# Designing a nanobody against an IS408-type helix-turn-helix protein

The target is an HTH IS408-type domain-containing protein from Hyphomicrobiales, possibly just one domain of it: MPKRKQARRTTVKDIRTILRLTHEYKLSLRDVSLRLNLSKSTVATYLYRAREAGLGWPLDAQHDDDGVLRKLLFQRAGRPPQG

The starting binder is a nanobody: QVQLVESGGGLVQAGDSLRLSCAASGLDLEDYTSGWFRQAPGREREFVASIDFLGNTIYGTDSVKGRFAISRDNAKNTMYLQMNSLKPEDTAVYYCAAGSPASREDGYLYWGQGTQVTVSS

Structure prediction before any mutation:
Amino acid sequence: MPKRKQARRTTVKDIRTILRLTHEYKLSLRDVSLRLNLSKSTVATYLYRAREAGLGWPLDAQHDDDGVLRKLLFQRAGRPPQG
Amino acid sequence: QVQLVESGGGLVQAGDSLRLSCAASGLDLEDYTSGWFRQAPGREREFVASIDFLGNTIYGTDSVKGRFAISRDNAKNTMYLQMNSLKPEDTAVYYCAAGSPASREDGYLYWGQGTQVTVSS
């Protein structure tokens, strides 16, 4: 992962990885946070948004698209916490 | 090493209340989904309740939901099951468990040894 002076931004790839690690590998919030170099609150925010959007793992065909995921998970409507 | 230790079980009369506790060490419950299960003699273990990393709760049946309340105290690293209006059919060994943040009714990784709850008529 590239090093940056500012806080690390969450990507669609990170969301896919969060879902896989928690559903398939059963990792805790702490374990996912450490592996992805994201705060626990950020990981929790995206798990919450995924749950609210009805996403699980593996993603079904209609959700397995970066554009669809970006629209569902990076919009600020709905007011979940964001890290 | 991870340990989950239940306490608070015992023998009570129908209609009584009990509060079960599950003290955790070796992990922080706030990073997991925590749950309660029970197993009566000759029956399969059944899901009672869970509380996830956001504090959202799920109950196994409507009867349990109306009578039992799961909660968690992150500062004490302990979760609780408040059991009200107990009935003889609630008699079982109760287990606490912890699973990933994605767990709901299954997928639990760590288990306690169990505490006996016996409800006499």
């Amino acid at each position: 992962m590239p090093k940056r002076k500012q806080a690390r931004r969450t990507t669609v790839k990170d969301i896919r990885t969060i879902l896989r690690l928690t559903h398939e590998y059963k990792l805790s919030l702490r374990d996912v946070s450490l592996r992805l170099n994201l705060s626990k609150s950020t990981v929790a925010t995206y798990l919450y948004r995924a749950r609210e959007a009805g996403l699980g793992w593996p993603l079904d065909a209609q959700h397995d698209d970066d554009g669809v995921l970006r629209k569902l998970l990076f919009q600020r409507a709905g007011r979940p916490p964001q890290g | 090493q991870v340990q989950l230790v239940e306490s608070g079980g015992g023998l009570v009369q129908a209609g009584d209340s009990l509060r079960l506790s599950c003290a955790a060490s070796g992990l922080d419950l706030e990073d997991y989904t925590s749950g309660w299960f029970r197993q009566a003699p000759g029956r399969e273990r059944e899901f009672v309740a869970s509380i996830d990393f956001l504090g959202n709760t799920i109950y196994g049946t409507d009867s349990v939901k109306g009578r039992f309340a799961i909660s968690r105290d992150n500062a004490k690293n302990t979760m609780y099951l408040q059991m009200n209006s107990l009935k003889p059919e609630d008699t079982a060994v109760y287990y606490c468990a912890a699973g990933s943040p994605a767990s709901r009714e299954d997928g639990y990784l760590y288990w306690g040894q169990g505490t006996q709850v016996t409800v006499s008529s």

The site covers helical target residues around T22, L29, K40, A44, Y48 and R51, along with loop residues K26 to S28, P80 and P81. It mixes greasy surfaces with positive charges. Numbering runs sequentially along each chain, without an antibody scheme. All structures and outcomes here are computed predictions, not measurements.

Each mutant is built on the best design so far and compared with it. The changes are always in the binder.

## N56Q/P101V

What happens when N56, which grazes target R51, lengthens and P101, nestled against target T22, S28, L29 and L47, becomes valine? The pair is predicted to destabilize the complex greatly, and no reliable pose emerges. Proline's ring may hold CDR3 in shape, though the two changes cannot be separated.

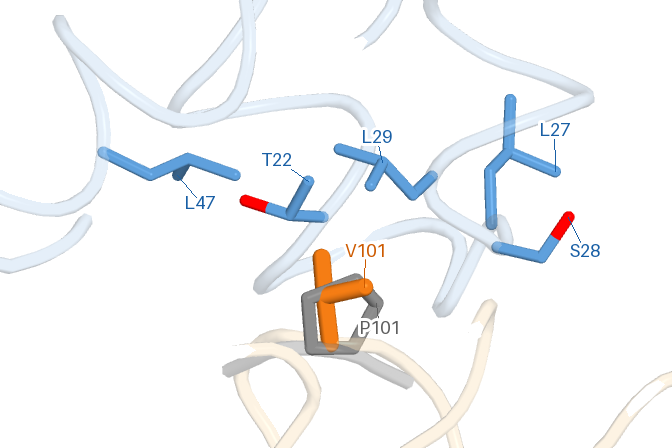
P101V beside target T22, S28, L29 and L47, with the old side chain gray, the new one orange and target residues blue. These views use one predicted model apiece and draw its polar contacts as dashes; the description keeps to bonds found in a majority of the models.

## F53Y/N56I

F53 rests on target L29, A44 and L47, while N56 hardly reaches the target. How do tyrosine and isoleucine fare? They are expected to help, and both are carried forward. Y53 keeps the packing and adds hydrogen bonds to the backbone of target A44 and Y48, while I56 settles on target Y48 and P81. These gains probably outweigh the loss of P101's backbone hydrogen bond to target R51.

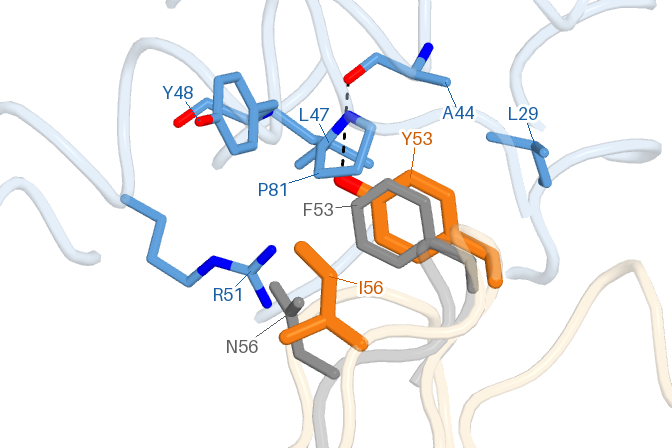
F53Y and N56I among target L29, A44, L47, Y48, R51 and P81.

## R104W/L109Q

In CDR3, R104 lies against the like-charged target R51, and L109 leans on target K26. What do tryptophan and glutamine do here? This mutant is predicted to stabilize the complex and becomes the best design so far. W104 packs on target Y48 and R51, Q109 hydrogen-bonds to the backbone of target K26, and E105 takes over from D52 as target R51's salt-bridge partner. Both the relief of repulsion and the new hydrogen bond may contribute.

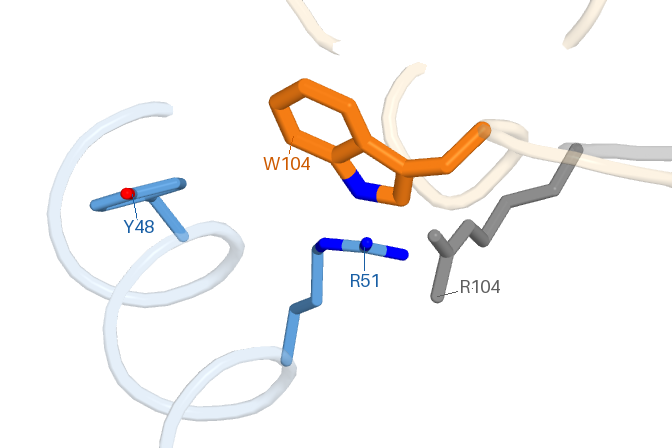
R104W next to target Y48 and R51.

## D28T/T57P/D106S

What comes of changing D28, T57 and D106, none of which holds a steady target contact? The trio is expected to hurt. The new residues make no lasting contact either, but E30 loses its salt bridge to target K40, and L54 and W104 lose some packing. Altered loop shape, or less negative charge facing a basic target, could be responsible.

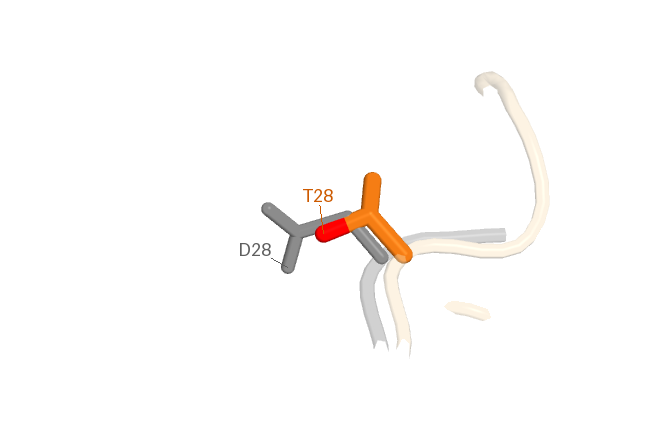
D28T, with no target residue near enough to draw.

## L54T/S100N/G107Q

L54 covers target S41, A44 and T45. S100 hydrogen-bonds to the backbone of target T22 and packs on T22 and K26, and G107 brushes that same lysine. How does this polar trio compare? It is predicted to destabilize the complex severely, leaving no dependable pose. Lost packing in CDR2 and crowding in CDR3 are both plausible causes.

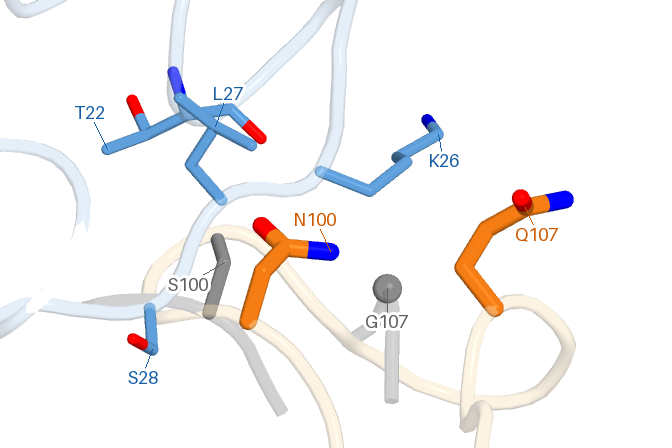
S100N and G107Q near target T22, K26, L27 and S28.

## L54Y/I56M

What if L54, on target S41, A44 and T45, becomes tyrosine while I56, on target Y48, becomes methionine? The combination is expected to hurt. Y54 hydrogen-bonds to target S41 and T45 and reaches P80 and P81, but M56 and W104 both leave target Y48, and E105 loses its salt bridge. The new bonds apparently fail to repay those losses.

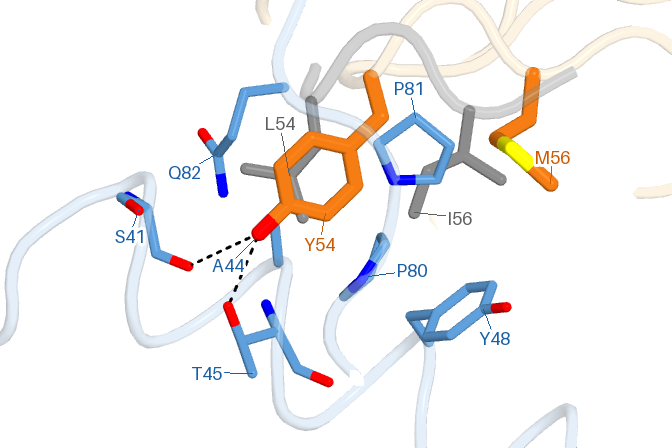
L54Y and I56M with target S41, A44, T45, Y48, P80 and P81.

## S100Y/Q109Y

S100 and Q109 hydrogen-bond to the backbone of target T22 and K26, respectively. What is the effect of tyrosine at both? The prediction is a sharply destabilized complex with no credible pose. Large rings probably cannot reproduce these close polar contacts.

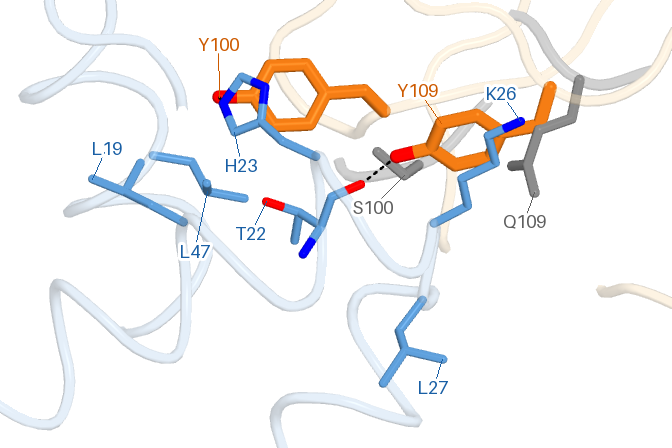
S100Y and Q109Y around target T22, H23, K26 and L27.

## L54S/A102Q/E105L

L54 lies on the target helix at A44, A102 touches target T22 and H23, and E105 pairs with target R51. What follows from replacing all three? This is expected to hurt badly. Q102 gains hydrogen bonds to target T22 and H23, but S54 and L105 hold no steady contact, and Y53 and I56 lose some of their packing. A loosened CDR2 is one likely cause.

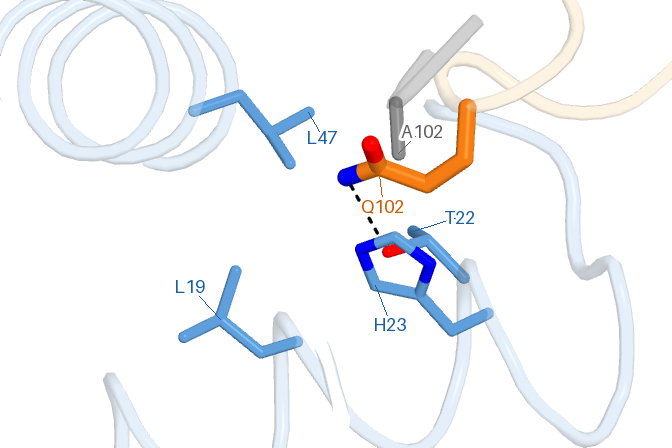
A102Q beside target L19, T22, H23 and L47.

## L54I/S100G

How does the complex respond when L54, over target S41, A44 and T45, becomes its isomer and S100, bonded to target T22, loses its side chain? A large destabilization is predicted. I54 moves to target Y48, and G100 only skims target K26 and L27. Serine's missing hydrogen bond may matter, as may isoleucine's different branching.

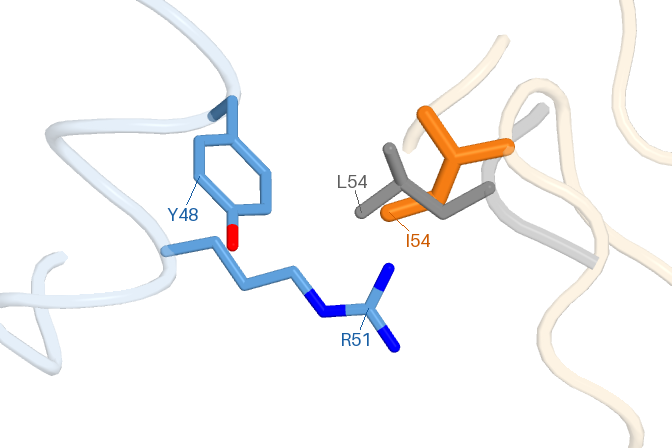
L54I near target Y48 and R51, with the old binder laid onto the new pose.

## I56M/S100Q

I56 packs on target Y48, and S100 sits against target T22 and K26. What do longer side chains bring? They are expected to hurt considerably. M56 stays on target Y48 and residue 100 forms hydrogen bonds with target H23 and L27, but the pose shifts and Y53 leaves target K40 and S41. Glutamine may fit only by displacing the binder.

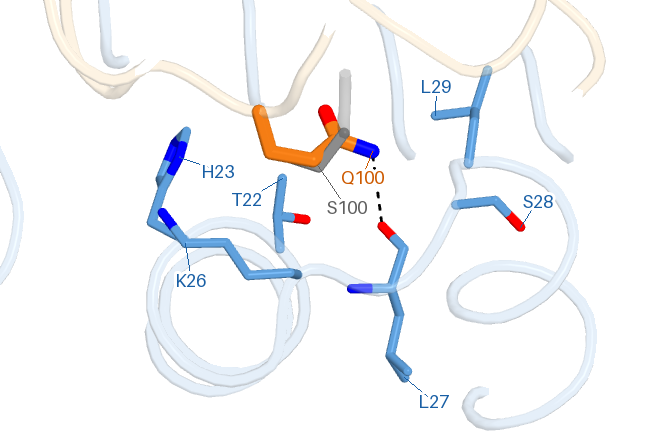
S100Q among target T22, H23, K26, L27, S28 and L29.

## I58Y/S100Q

What if that same change at S100, beside target T22 and K26, accompanies tyrosine at I58, which packs on target R51? The complex is predicted to be strongly destabilized. Y58 finds no steady partner, Q100 makes the same contacts as in the previous mutant, and Y53 again leaves target K40 and S41. The repeat casts suspicion on glutamine, although it is not tested alone.

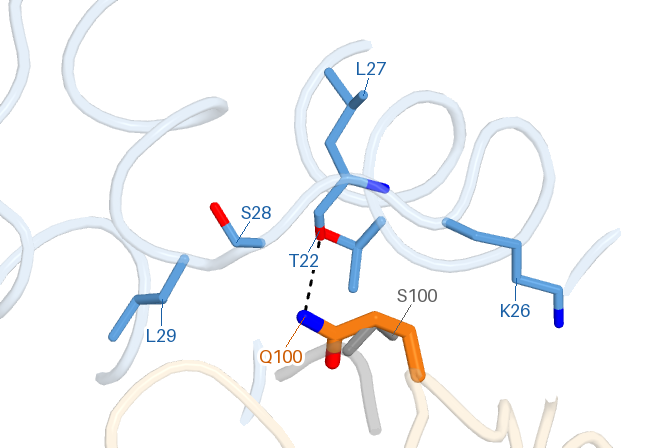
S100Q with target T22, K26, L27, S28 and L29.

## Y32L/G107F

Y32 rests on target S28, while G107 just grazes target K26. What happens when one loses a ring and the other gains one? The swap is expected to hurt a great deal. L32 lets go of the target, F107 touches little more than glycine did, and D31 and Y53 lose packing. The new ring seems to offer nothing in exchange for the old.

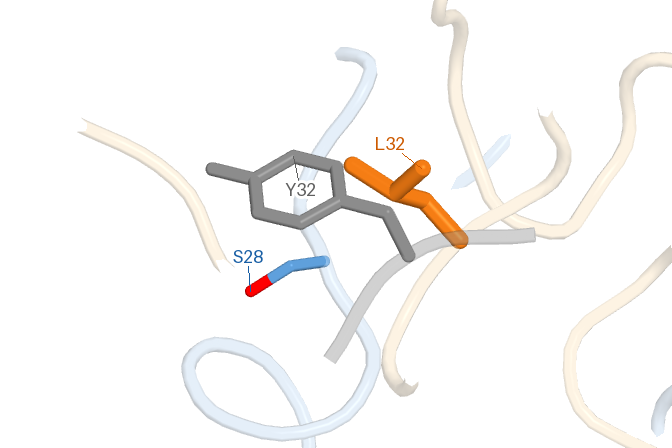
Y32L beside target S28.

## E30L/L54F/A102T

E30 forms a salt bridge with target K40, L54 covers target S41, A44 and T45, and A102 meets target T22 and H23. Where do these three changes leave the design? Predicted stability is essentially unchanged, so the mutant is not adopted. F54 spreads over target A44, T45, Y48 and P80, and T102 hydrogen-bonds to the backbone of target T22. These gains may offset the lost salt bridges of E30 and E105.

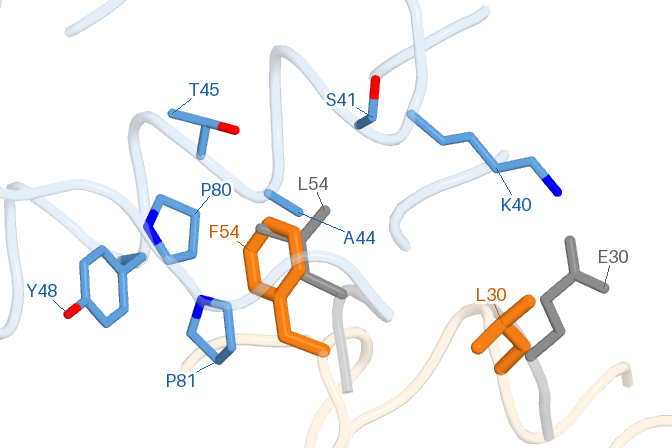
L54F and E30L near target K40, S41, A44, T45, Y48 and P80.

## D31Y/Y32F

D31 pairs with target K40, packs on target R30 and bonds backbone to backbone with target L29, while Y32 touches target S28. How do tyrosine and phenylalanine perform? They are predicted to destabilize the complex drastically, with no trustworthy pose. Removing an acid from this basic patch is the likelier cause, since F32 keeps its ring.

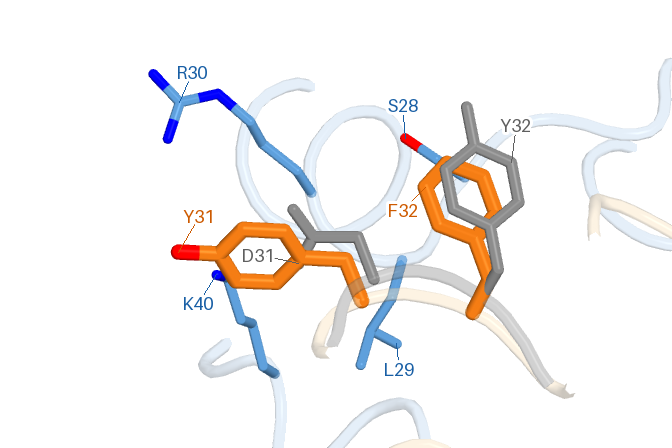
D31Y and Y32F near target S28, L29, R30 and K40, with the mutant laid onto the earlier pose.

## L54K/S100Y/E105Y

What results from changing L54 on target A44, S100 on target T22 and E105 opposite target R51 together? The set is expected to hurt severely, and the binder finds no convincing pose. Tyrosine may crowd position 100, while lysine brings charge onto an uncharged patch.

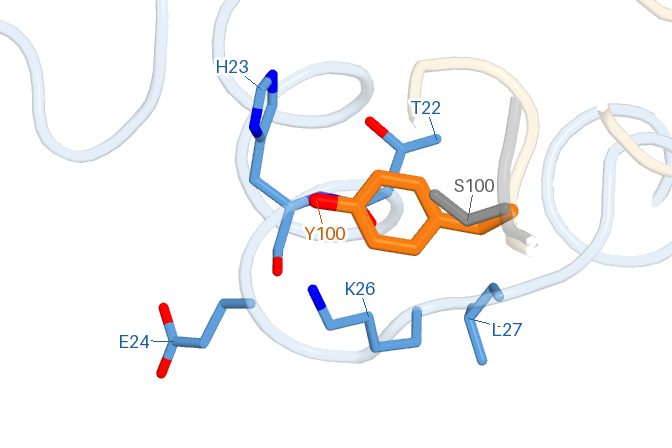
S100Y near target T22, H23, K26 and L27, with the mutant laid onto the earlier pose.

## I58G/A102G/E105R

I58 packs on target R51, E105 forms a salt bridge with it, and A102 touches target T22 and H23. What do two glycines and a charge reversal do? Together they are predicted to stabilize the complex, and all three are carried forward. G58 and R105 make no steady contact, and G102 only brushes the target. However, D52 regains its salt bridge to target R51, and L54 and I56 reach target P80. The benefit seems to come from the neighbours resettling, and no single change can be credited.

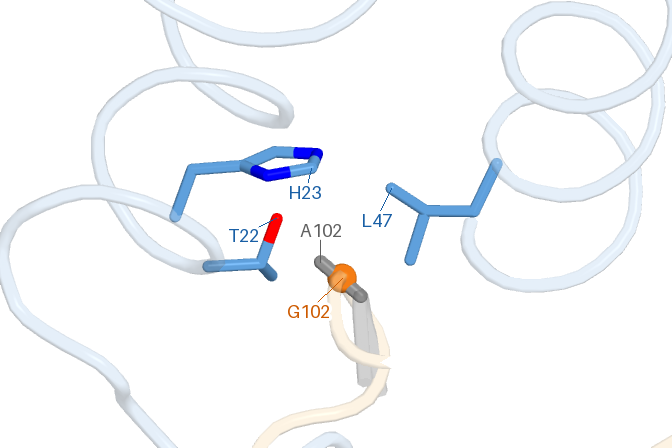
A102G beside target T22, H23 and L47.

## L54V/G102S

L54 now packs on target A44 and P80, and G102 lies lightly against target T22, H23 and L47. How do valine and serine compare? They are expected to hurt substantially. S102 hydrogen-bonds to target T22, but V54 has no steady contact, I56 leaves target P80, and S100 loses a hydrogen bond to the backbone of target L27. Valine is probably too short to span this patch.

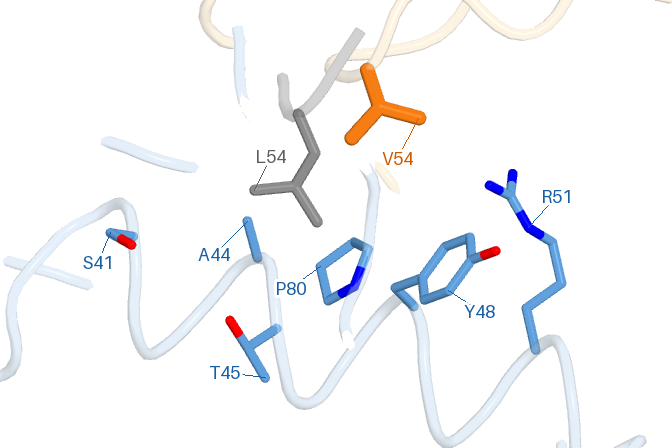
L54V near target S41, A44, T45, Y48, R51 and P80.

## I56W/P101T

I56 sits on target Y48, P80 and P81, and P101 on target T22, S28, L29 and L47. What do tryptophan and threonine make of these places? A major destabilization is predicted, with no reliable pose. Tryptophan may be too bulky, or CDR3 may need proline's rigidity.

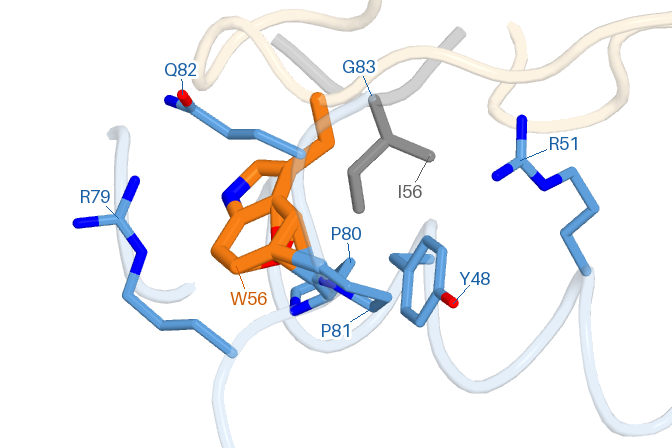
I56W beside target Y48, R51, R79, P80 and P81.

## D31R/P101T

What if threonine replaces P101, against target L29 and L47, while D31, paired with target K40, becomes arginine? This is expected to hurt heavily, and no dependable pose forms. Arginine would likely repel target R30 and K40, and the proline's loss is again a suspect.

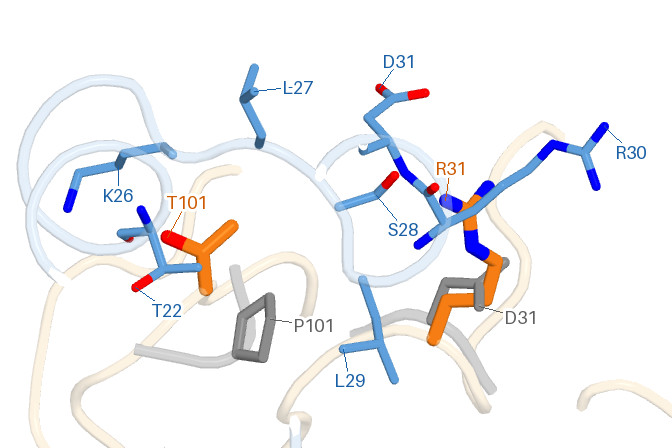
P101T and D31R near target T22, S28, L29 and R30, with the mutant laid onto the earlier pose.

## What this target wants

The best design overall carries F53Y/N56I/I58G/A102G/R104W/E105R/L109Q: QVQLVESGGGLVQAGDSLRLSCAASGLDLEDYTSGWFRQAPGREREFVASIDYLGITGYGTDSVKGRFAISRDNAKNTMYLQMNSLKPEDTAVYYCAAGSPGSWRDGYQYWGQGTQVTVSS

Its complex is predicted to be far more stable than the starting one, and its interface is modelled with confidence.

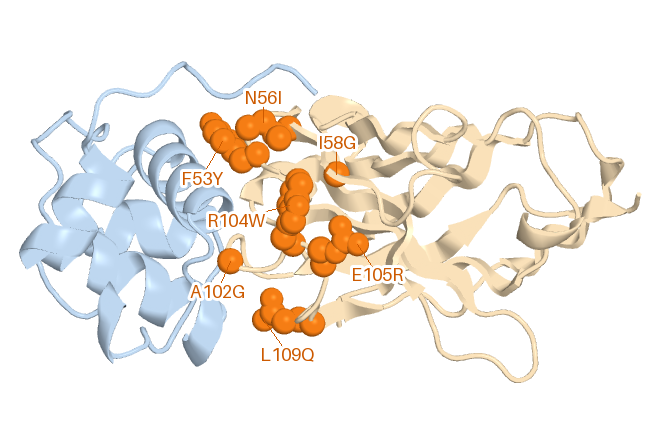
The final complex, with the target pale blue, the binder pale orange and side chains that differ from the start as orange spheres.

The predictions favor acids facing the target's positive charges: D31 and E30 at target K40, and D52 at target R51, with uncharged W104 packed alongside. E30 appears negotiable. In CDR1, they also favor keeping the ring of Y32 on target S28.

In CDR2 they favor hydrophobic packing, with Y53 across target L29, K40, S41 and A44, L54 on target A44 and P80, and I56 on target Y48, P80 and P81. Phenylalanine may be tolerated at 54, whereas shorter, beta-branched or polar replacements appear only in mutants expected to hurt.

In CDR3 they favor small, polar S100 bonded to the backbone of target T22 and L27, rigid P101 against target L29 and L47, and Q109 bonded to the backbone of target K26. Every mutant altering S100, P101 or D31 is predicted to be much less stable, though each carries other changes too. The predictions argue against disturbing these three, and against adding hydrogen bonds at the cost of the surrounding packing.